# Nanobody mutations against a Bacillales PRD domain-containing protein

The target is a PRD domain-containing protein from Bacillales.

Target sequence: MDETLQERLEILEASHQISPEIRAHVTRFVEGFERTHAVVLGEANAGAFVTHFAIACARLQQGKPVEECPESIAELARRYPELREQASRMFDGIAENATEAEVGFLTMYLCLLLGKES

Starting nanobody, numbered sequentially along the chain rather than by an antibody scheme: QLQLVESGGGLVQAGGSMRLSCAASGSISNTLTGWHRQAPGKQRELVAAILVDSTIYDDSVKGRFTISRDNTKNTVYLQMNSLKVEDTAVYYCARDFSVSDPPSYWGQGTQVTVSS

A model of the two together, with the target as the first chain:
């Protein structure tokens, strides 16, 4: 994970949008993802993703999950069941009660990060 | 305050082509940007999205539509080829349409009408 992407998470924490625990959780995921998929994540390709993921963790901890997502995103999650399954576990240890919509948006980001539809 | 302005819609015959533009008042280079559409009596649906160089498309438009971005103009495009009557809809540009805080940003929409 490059330094600019780390700075993005530090800014979110410093502005009290996420906790230190959420920043650490997102950081661990990004570093594991880079190893597993042999990809490099930085501000340019993953800034939007880490912001979404970190804010989604905070949103779930406050009991305010997103309830709906576009049908095309739900269809994308059905097309890539292994990515949907990975997305469903991304909140493990940091938040509970993720909706299908929350999992769907994370699945979309995994598809984008891995270029599944490009 | 970020503003998104769509343009390029109108009337086109089936089989024709059309290019939509979405001009943003601020940088979109590191953002998730997408095109959505809403046909009469239907829910709004995602048509295409772009993050850096990665793209996704709804199955109904794959191979016919291409999303692209010009970061120097803060503009996202939707090139629509081989248009069909079922592509008739209001097309909306959106940024960060998956994040509720700050809320997603949406344009006013542009009408695309495909005649047979």
């Amino acid at each position: 994970m490059d330094e600019t992407l780390q700075e993005r998470l530090e800014i979110l924490e410093a502005s009290h949008q996420i906790s230190p625990e959420i920043r650490a959780h997102v950081t661990r995921f990004v570093e594991g993802f880079e190893r597993t998929h042999a990809v490099v994540l930085g501000e340019a390709n993953a800034g939007a993703f880490v912001t979404h993921f970190a804010i989604a963790c905070a949103r779930l901890q406050q009991g305010k999950p997103v309830e709906e997502c576009p049908e095309s995103i739900a269809e994308l999650a059905r097309r890539y069941p292994e990515l949907r399954e990975q997305a469903s576990r991304m909140f493990d240890g940091i938040a509970e009660n993720a909706t299908e919509a929350e999992v769907g948006f994370l699945t979309m980001y995994l598809c984008l990060l891995l270029g599944k539809e490009s | 305050q970020l503003q998104l302005v769509e343009s390029g819609g109108g009337l086109v015959q089936a089989g024709g082509s059309m290019r939509l533009s979405c001009a943003a008042s601020g940088s979109i280079s590191n953002t998730l940007t997408g095109w959505h559409r809403q046909a009469p009596g239907k829910q709004r649906e995602l048509v295409a999205a772009i993050l850096v160089d990665s793209t996704i498309y709804d199955d109904s438009v794959k191979g016919r539509f291409t999303i692209s971005r010009d970061n120097t103009k803060n503009t996202v495009y939707l090139q629509m080829n081989s248009l069909k009557v079922e592509d008739t809809a209001v097309y909306y540009c959106a940024r960060d349409f998956s994040v509720s805080d700050p809320p997603s940003y949406w344009g006013q929409g542009t009408q695309v009408t495909v005649s047979s």

Every structure and binding outcome here is a computed prediction, not a measurement.

## CDR1 and CDR2 at target E43 to N45

The first candidate is V52G, at a CDR2 valine that rests against target N45. Its predicted effect on binding, judged against the starting nanobody, is a large improvement. G52 makes a backbone-to-backbone hydrogen bond with target A44, and binder E45 reaches the backbone of target E71 and S72, although binder L32 and I56 lose some packing. Removing the side chain probably lets the loop sit closer to the helix. This becomes the parent, the design that further mutations are made on and compared with.

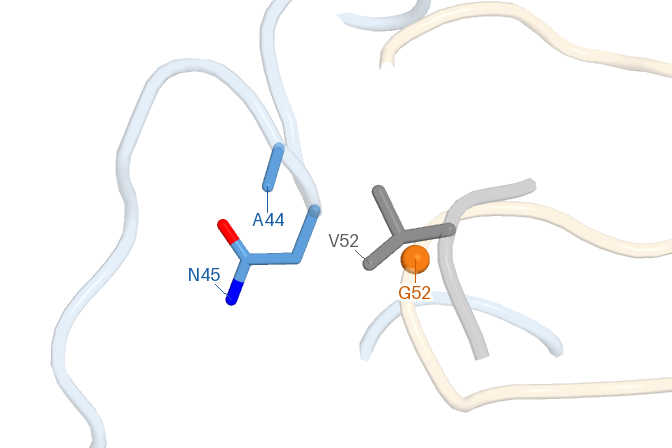
V52G beside target A44 and N45, with the old side chain in gray, the new residue in orange and the target in blue. Each close-up shows one of several predicted models, with close polar atoms joined by dashes; the discussion ignores those that don't recur across predictions.

Next come N30S, T55N and Y57K. Binder N30 lies against target E43 and A44, while the backbones of T55 and Y57 hydrogen bond to target S118 and E117, respectively. In the modelled complex, this variant binds more favorably than the parent. S30 hydrogen bonds to target E43, N55 keeps the backbone bond, and K57 has no steady contact. A small hydroxyl suits a carboxylate partner, but no mutation is isolated here. All three carry forward.

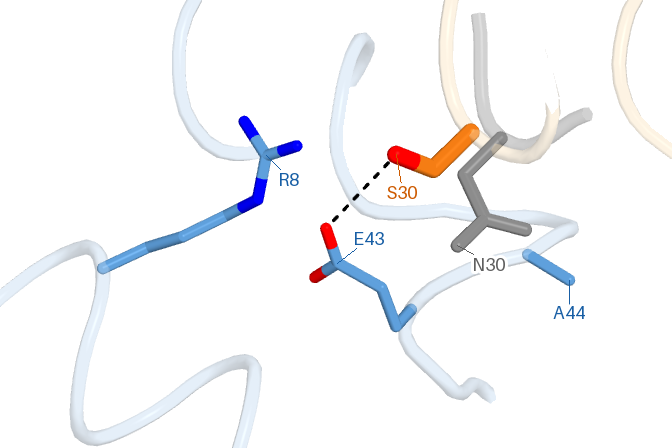
N30S with target R8, E43 and A44.

## CDR3 at target H52

V99I enlarges a CDR3 valine that sits against target H52 and bonds through its backbone to target R59. After this mutation, the predicted affinity is about the same. I99 keeps both interactions; binder F97 gains contact with target F105, while binder L51 leaves target A48. The extra carbon seems to fit without adding much, and the parent keeps valine.

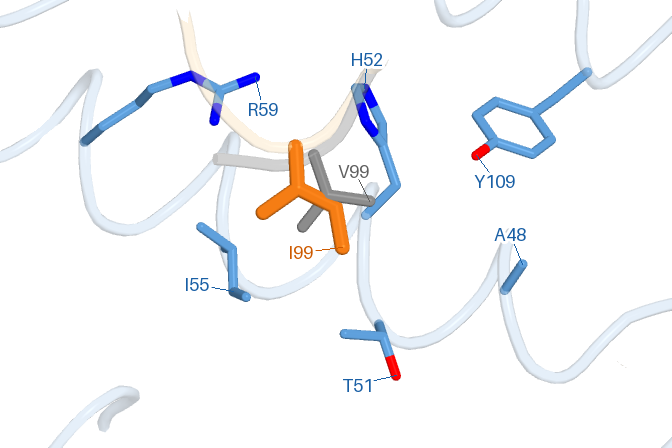
V99I among target A48, T51, H52, I55, R59 and Y109.

V99L puts leucine in the same spot by target H52 and R59. For binding, it is predicted to be very harmful. L99 still touches the histidine but loses the backbone bond, and in CDR2, N55 lets go of target S118 and I56 of target L76 and E117. Since leucine and isoleucine are the same size, shape is the likely issue: valine and isoleucine both branch right next to the backbone.

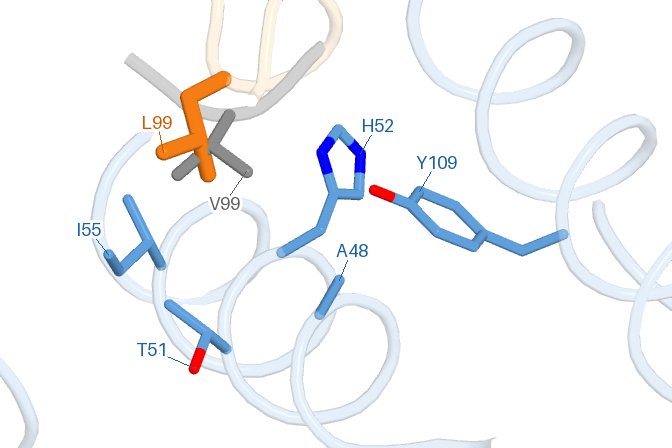
V99L among target A48, T51, H52, I55 and Y109.

## Around target Y109 and L112

L51F changes a CDR2 leucine nestled among target N45, A48, Y109 and L112. The computed effect on binding, relative to the parent, is a large reduction. The nanobody can no longer be placed reliably, so there are no new contacts to read. A rigid ring may be too bulky for this largely hydrophobic spot.

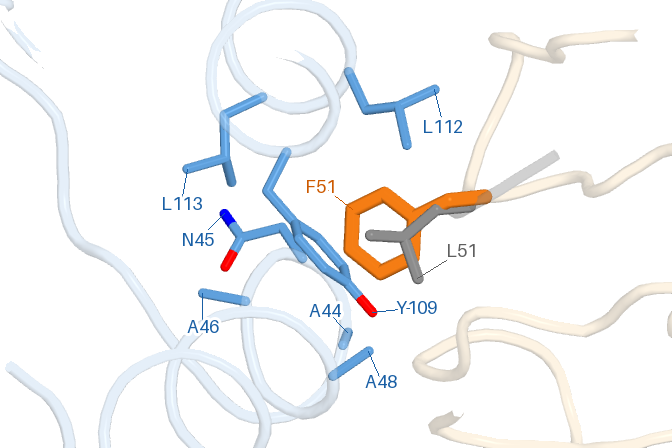
L51F with target N45, A48, Y109, L112 and their neighbours.

Another candidate combines S30N, L32A and I56L. Binder S30 bonds to target E43, L32 lies on target M108 and Y109, and I56 contacts target L76, M108, L112 and E117. The variant is modelled to bind far less favorably than the parent, and its position is uncertain. Shrinking one hydrophobic side chain and reshaping another could loosen the packing around target M108, though the serine change may matter too.

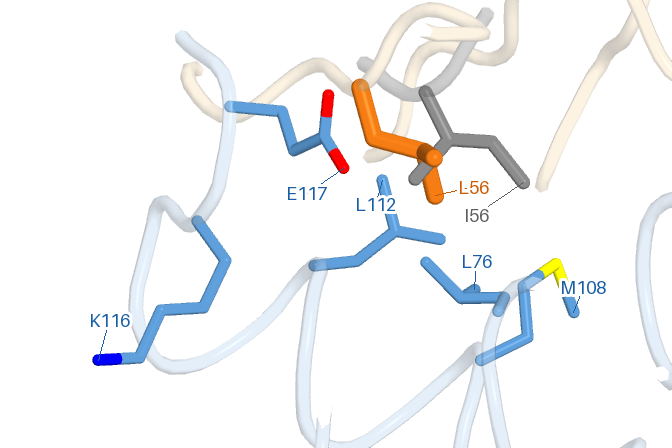
I56L with target L76, M108, L112, K116 and E117.

Now take S54N, N55T and D58E. Binder S54 touches target L112 and bonds to its backbone, N55 makes the backbone bond to target S118, and D58 lies against target S72, near the like-charged E75. After these mutations, the expected affinity is essentially unchanged. N54 keeps the serine's interactions and adds target G115 and S118, and T55 keeps its bond, but E58 only grazes target S72 and binder L51 leaves target A48. The gains and losses may simply cancel. The parent stays.

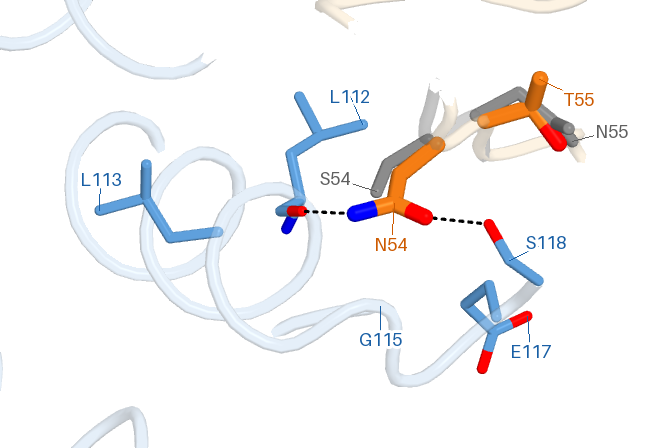
S54N and N55T with target L112, L113, G115, E117 and S118.

S29I, L51A and N55T alter a serine that brushes target A44, the leucine against target Y109 and L112, and the asparagine at target S118. The combination is predicted to do great harm to binding, and no dependable complex emerges. Alanine would probably leave a gap where the leucine sits. That makes it a likelier cause than N55T, which the previous candidate tolerates, but S29I cannot be excluded.

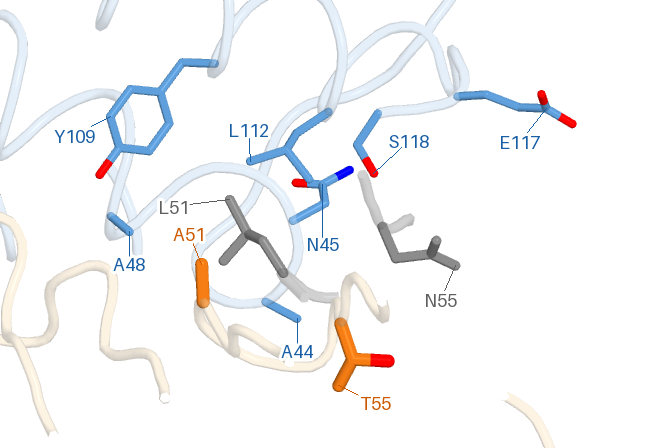
L51A and N55T with target A44, N45, A48, Y109, L112, E117 and S118.

S30N, L51I and S54G change that same leucine and the serines bonded to target E43 and L112. Judged against the parent, the predicted effect is a steep reduction in binding. Without a trustworthy structure, the reason is a guess: isoleucine may branch in an awkward place for this site, while glycine removes a hydroxyl and could loosen the loop.

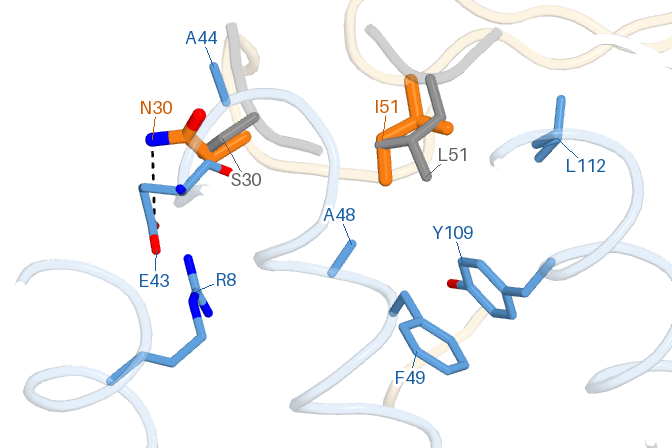
L51I and S30N with target R8, E43, A44, A48, F49, Y109 and L112.

## The flanks of the three loops

S30R, G52A and V99K place a mutation in each CDR. In the parent, S30 bonds to target E43, G52 now only skims target A44 and N45, and V99 meets target H52 and R59. In the computed complex, the variant binds far less favorably and has no well-defined placement. Long, positively charged side chains might be repelled by target R8 and R59, and even a methyl at binder position 52 could crowd the helix.

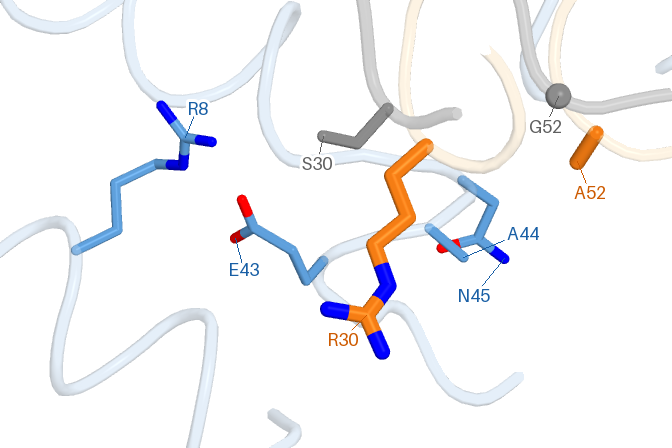
S30R and G52A with target R8, E43, A44 and N45.

The next set is T33M, N55T and P103F. Neither T33 in CDR1 nor P103 in CDR3 has a steady target contact, and N55 bonds through its backbone to target S118. After these mutations, the predicted affinity is higher. F103 settles against target L12, Q17 and I55, M33 makes no lasting contact, and T55 keeps the bond. Binder S30 also gains a backbone bond to target R8 and binder V99 reaches target I55, while L51 leaves target A48.

An aromatic ring covering a mostly hydrophobic patch is the most visible explanation, though M33 could help indirectly by shaping the loops. This candidate becomes the parent, with all three mutations.

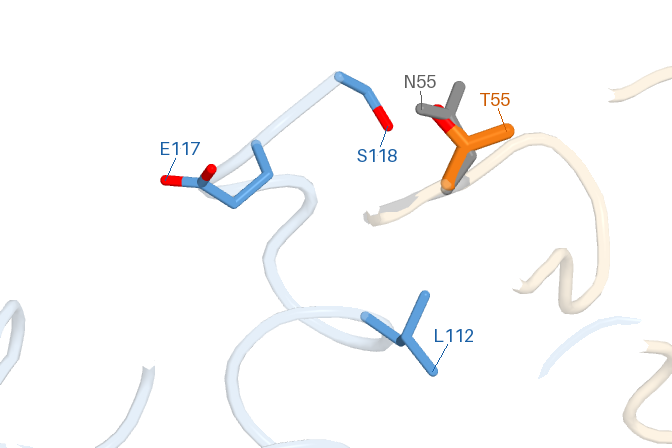
N55T with target L112, E117 and S118.

T31I, D53H and D58Y follow. Binder T31 and D53 lightly touch target A48 and S118, respectively, and D58 sits on target S72 near E75. For binding, the set is computed to be very harmful. I31 has no steady contact, H53 remains marginal, and Y58 keeps target S72 without the charge repulsion. However, binder S30 loses its hydrogen bonds to target R8 and A48. The neighbouring isoleucine may disturb CDR1 enough to outweigh any electrostatic relief.

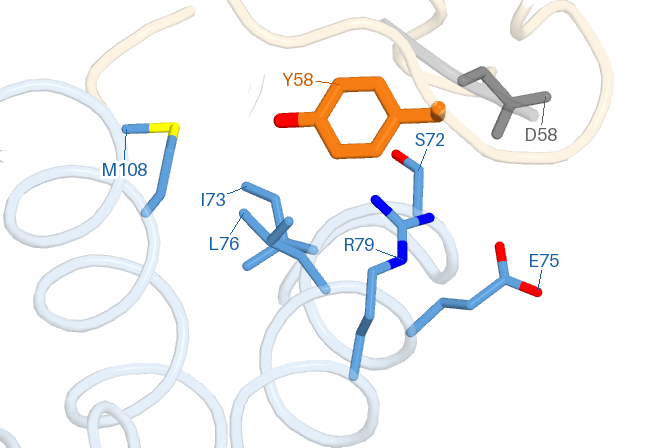
D58Y with target S72, I73, E75, L76, R79 and M108.

Consider S30N, D53G and V99E. In this parent, S30 bonds to target R8, E43 and A48, D53 grazes target S118, and V99 lies against target H52 and I55. The modelled effect on binding is a reduction. N30 merely rests on target E43 and A44, G53 stays peripheral, and E99 has no stable contact. Binder S98 also loses its backbone bond to target H52. Binder E45 picks up target P70 and E71, apparently too little to replace the lost hydrogen bonds and hydrophobic packing.

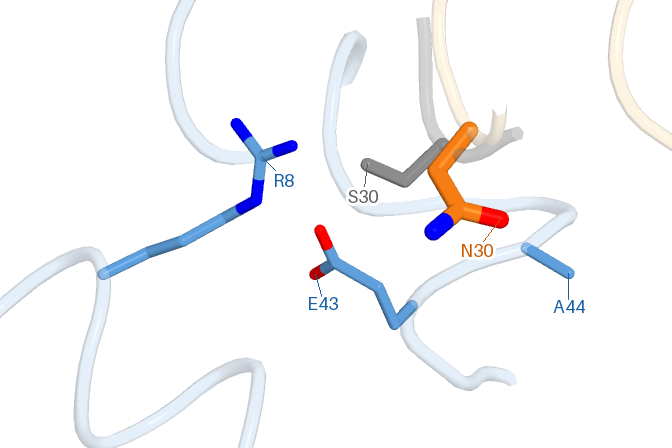
S30N with target R8, E43 and A44.

## Across the CDR2 and CDR3 face

S30N, L51A and S54G replace that CDR1 serine, the leucine against target N45, Y109 and L112, and the serine bonded to the backbone of target L112. This variant is predicted to bind far less favorably than the parent, with no reliable arrangement of the two chains. Each mutation alters an established contact, so the losses may well add up.

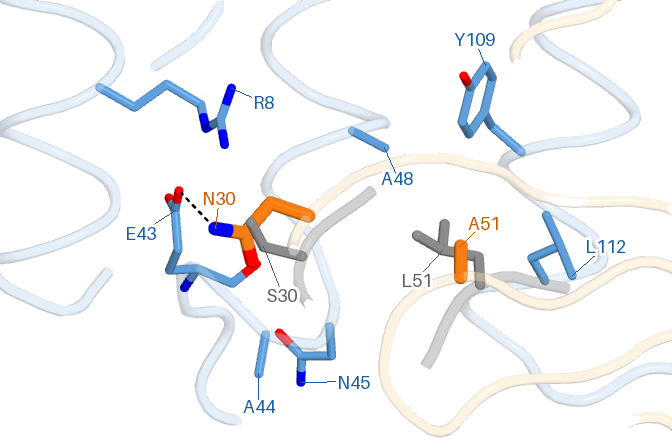
S30N and L51A with target R8, E43, A44, N45, A48, Y109 and L112.

S54W, F97M and V99S change the serine at target L112, a phenylalanine that skims target I73 and M108, and the valine on target H52 and I55. After these mutations, the computed affinity is much lower. The nanobody shifts: W54 spreads over target C111, L112, G115 and K116, and M97 meets target M108. Meanwhile S99 has no steady contact, and binder S30 loses target R8 and A48. The tryptophan may pull the binder over just as the smaller, polar residue weakens the hold of CDR3.

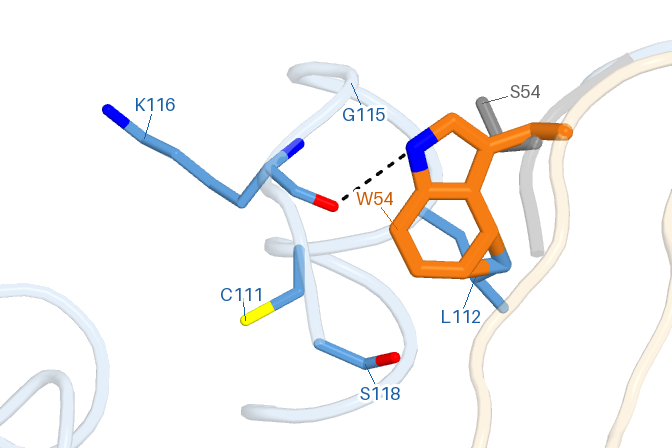
S54W with target C111, L112, G115, K116 and S118.

Next are L51H, G52V and D58E. Binder L51 contacts target N45, Y109 and L112, G52 brushes target A44 and N45, and D58 lies on target S72. Together they are expected to be very harmful to binding. H51 keeps only target N45, which V52 also touches, and E58 stays on target S72. Binder S30, T55 and F103 all lose interactions too. Histidine is probably too polar to stand in for leucine, and valine undoes a mutation that is favorable on its own.

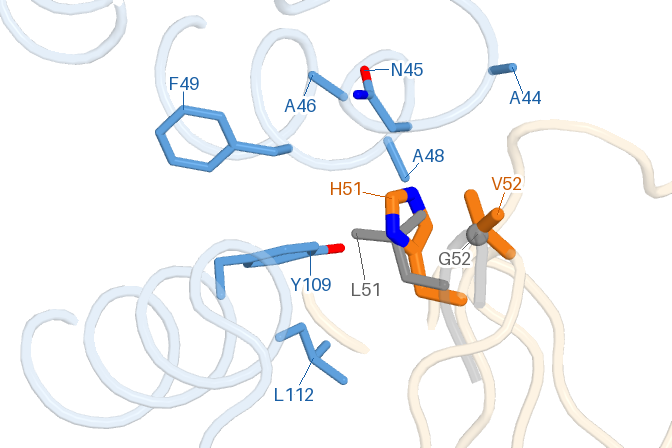
L51H and G52V with target A44, N45, A46, A48, F49, Y109 and L112.

T31I, D96N and V99L alter a threonine and an aspartate that lightly touch target A48, plus the valine against target H52 and I55. Compared with the parent, the predicted effect on binding is a large reduction. The placement is too uncertain to show why. V99L is a reasonable suspect, given how it fares alone in the earlier parent, but the others may contribute.

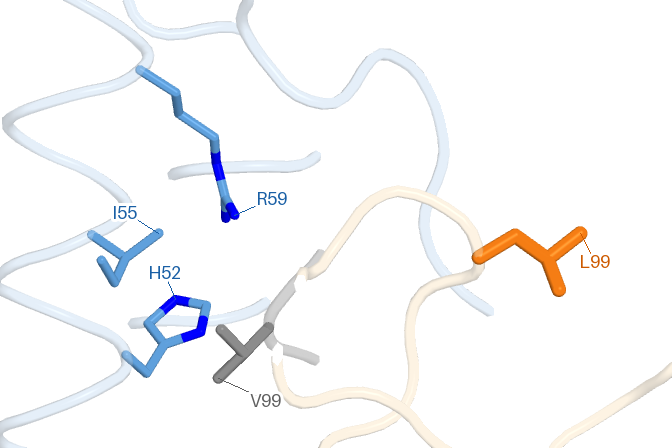
V99L laid onto the earlier design's pose, with target H52, I55 and R59.

G52V, S54E and S98W change the glycine by target A44 and N45, the serine at target L112, and a CDR3 serine that bonds to target H52 and Y109 and touches F105. In the modelled complex, the variant binds far less favorably than the parent. V52 meets target N45, and E54 trades the bond to target L112 for one to S118. W98 retains only target F105, and binder S30 loses target R8 and A48. Tryptophan likely cannot fit the serine's polar niche, though the restored valine could explain much of the drop.

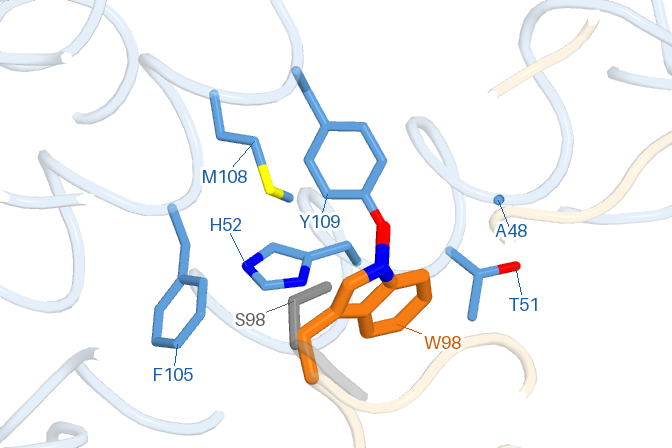
S98W with target A48, T51, H52, F105, M108 and Y109.

## The whole interface

The best design overall is the parent produced by T33M, N55T and P103F, and it is predicted to bind far better than the start, with a confidently modelled interface. It carries N30S, T33M, V52G, Y57K and P103F, with position 55 back at threonine.

Final sequence: QLQLVESGGGLVQAGGSMRLSCAASGSISSTLMGWHRQAPGKQRELVAAILGDSTIKDDSVKGRFTISRDNTKNTVYLQMNSLKVEDTAVYYCARDFSVSDPFSYWGQGTQVTVSS

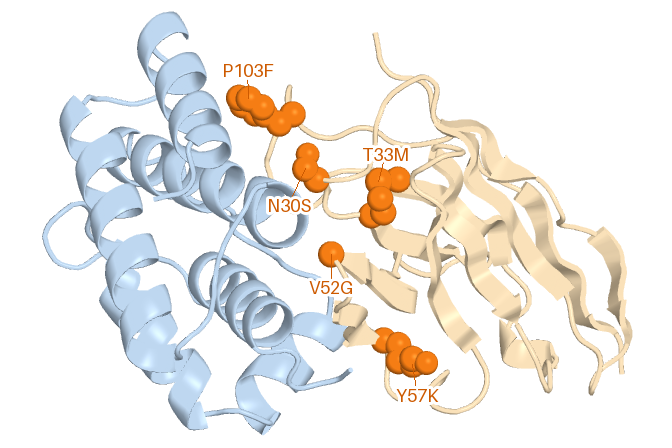
The final complex, with the target in pale blue, the binder in pale orange and the side chains that differ from the start as orange spheres.

The predictions favor closely fitted hydrophobic side chains on the binder: leucine at 51 against target Y109 and L112, supported by L32 and I56, and valine or isoleucine at 99 against target H52. They favor glycine at 52, beside target A44 and N45. Serines at 30, 54 and 98 supply hydrogen bonds, and phenylalanine at 103 extends the interface to target L12, Q17 and I55, although the evidence for these comes from combined mutations. Binder position 55 works through its backbone and accepts threonine or asparagine.

The clearest things to avoid, on these predictions, are phenylalanine at 51, valine at 52 and leucine at 99. Combined mutations also argue against other replacements of L51, polar or charged residues at 99, tryptophan at 54 or 98, and changes that pull binder S30 away from its hydrogen-bond partners.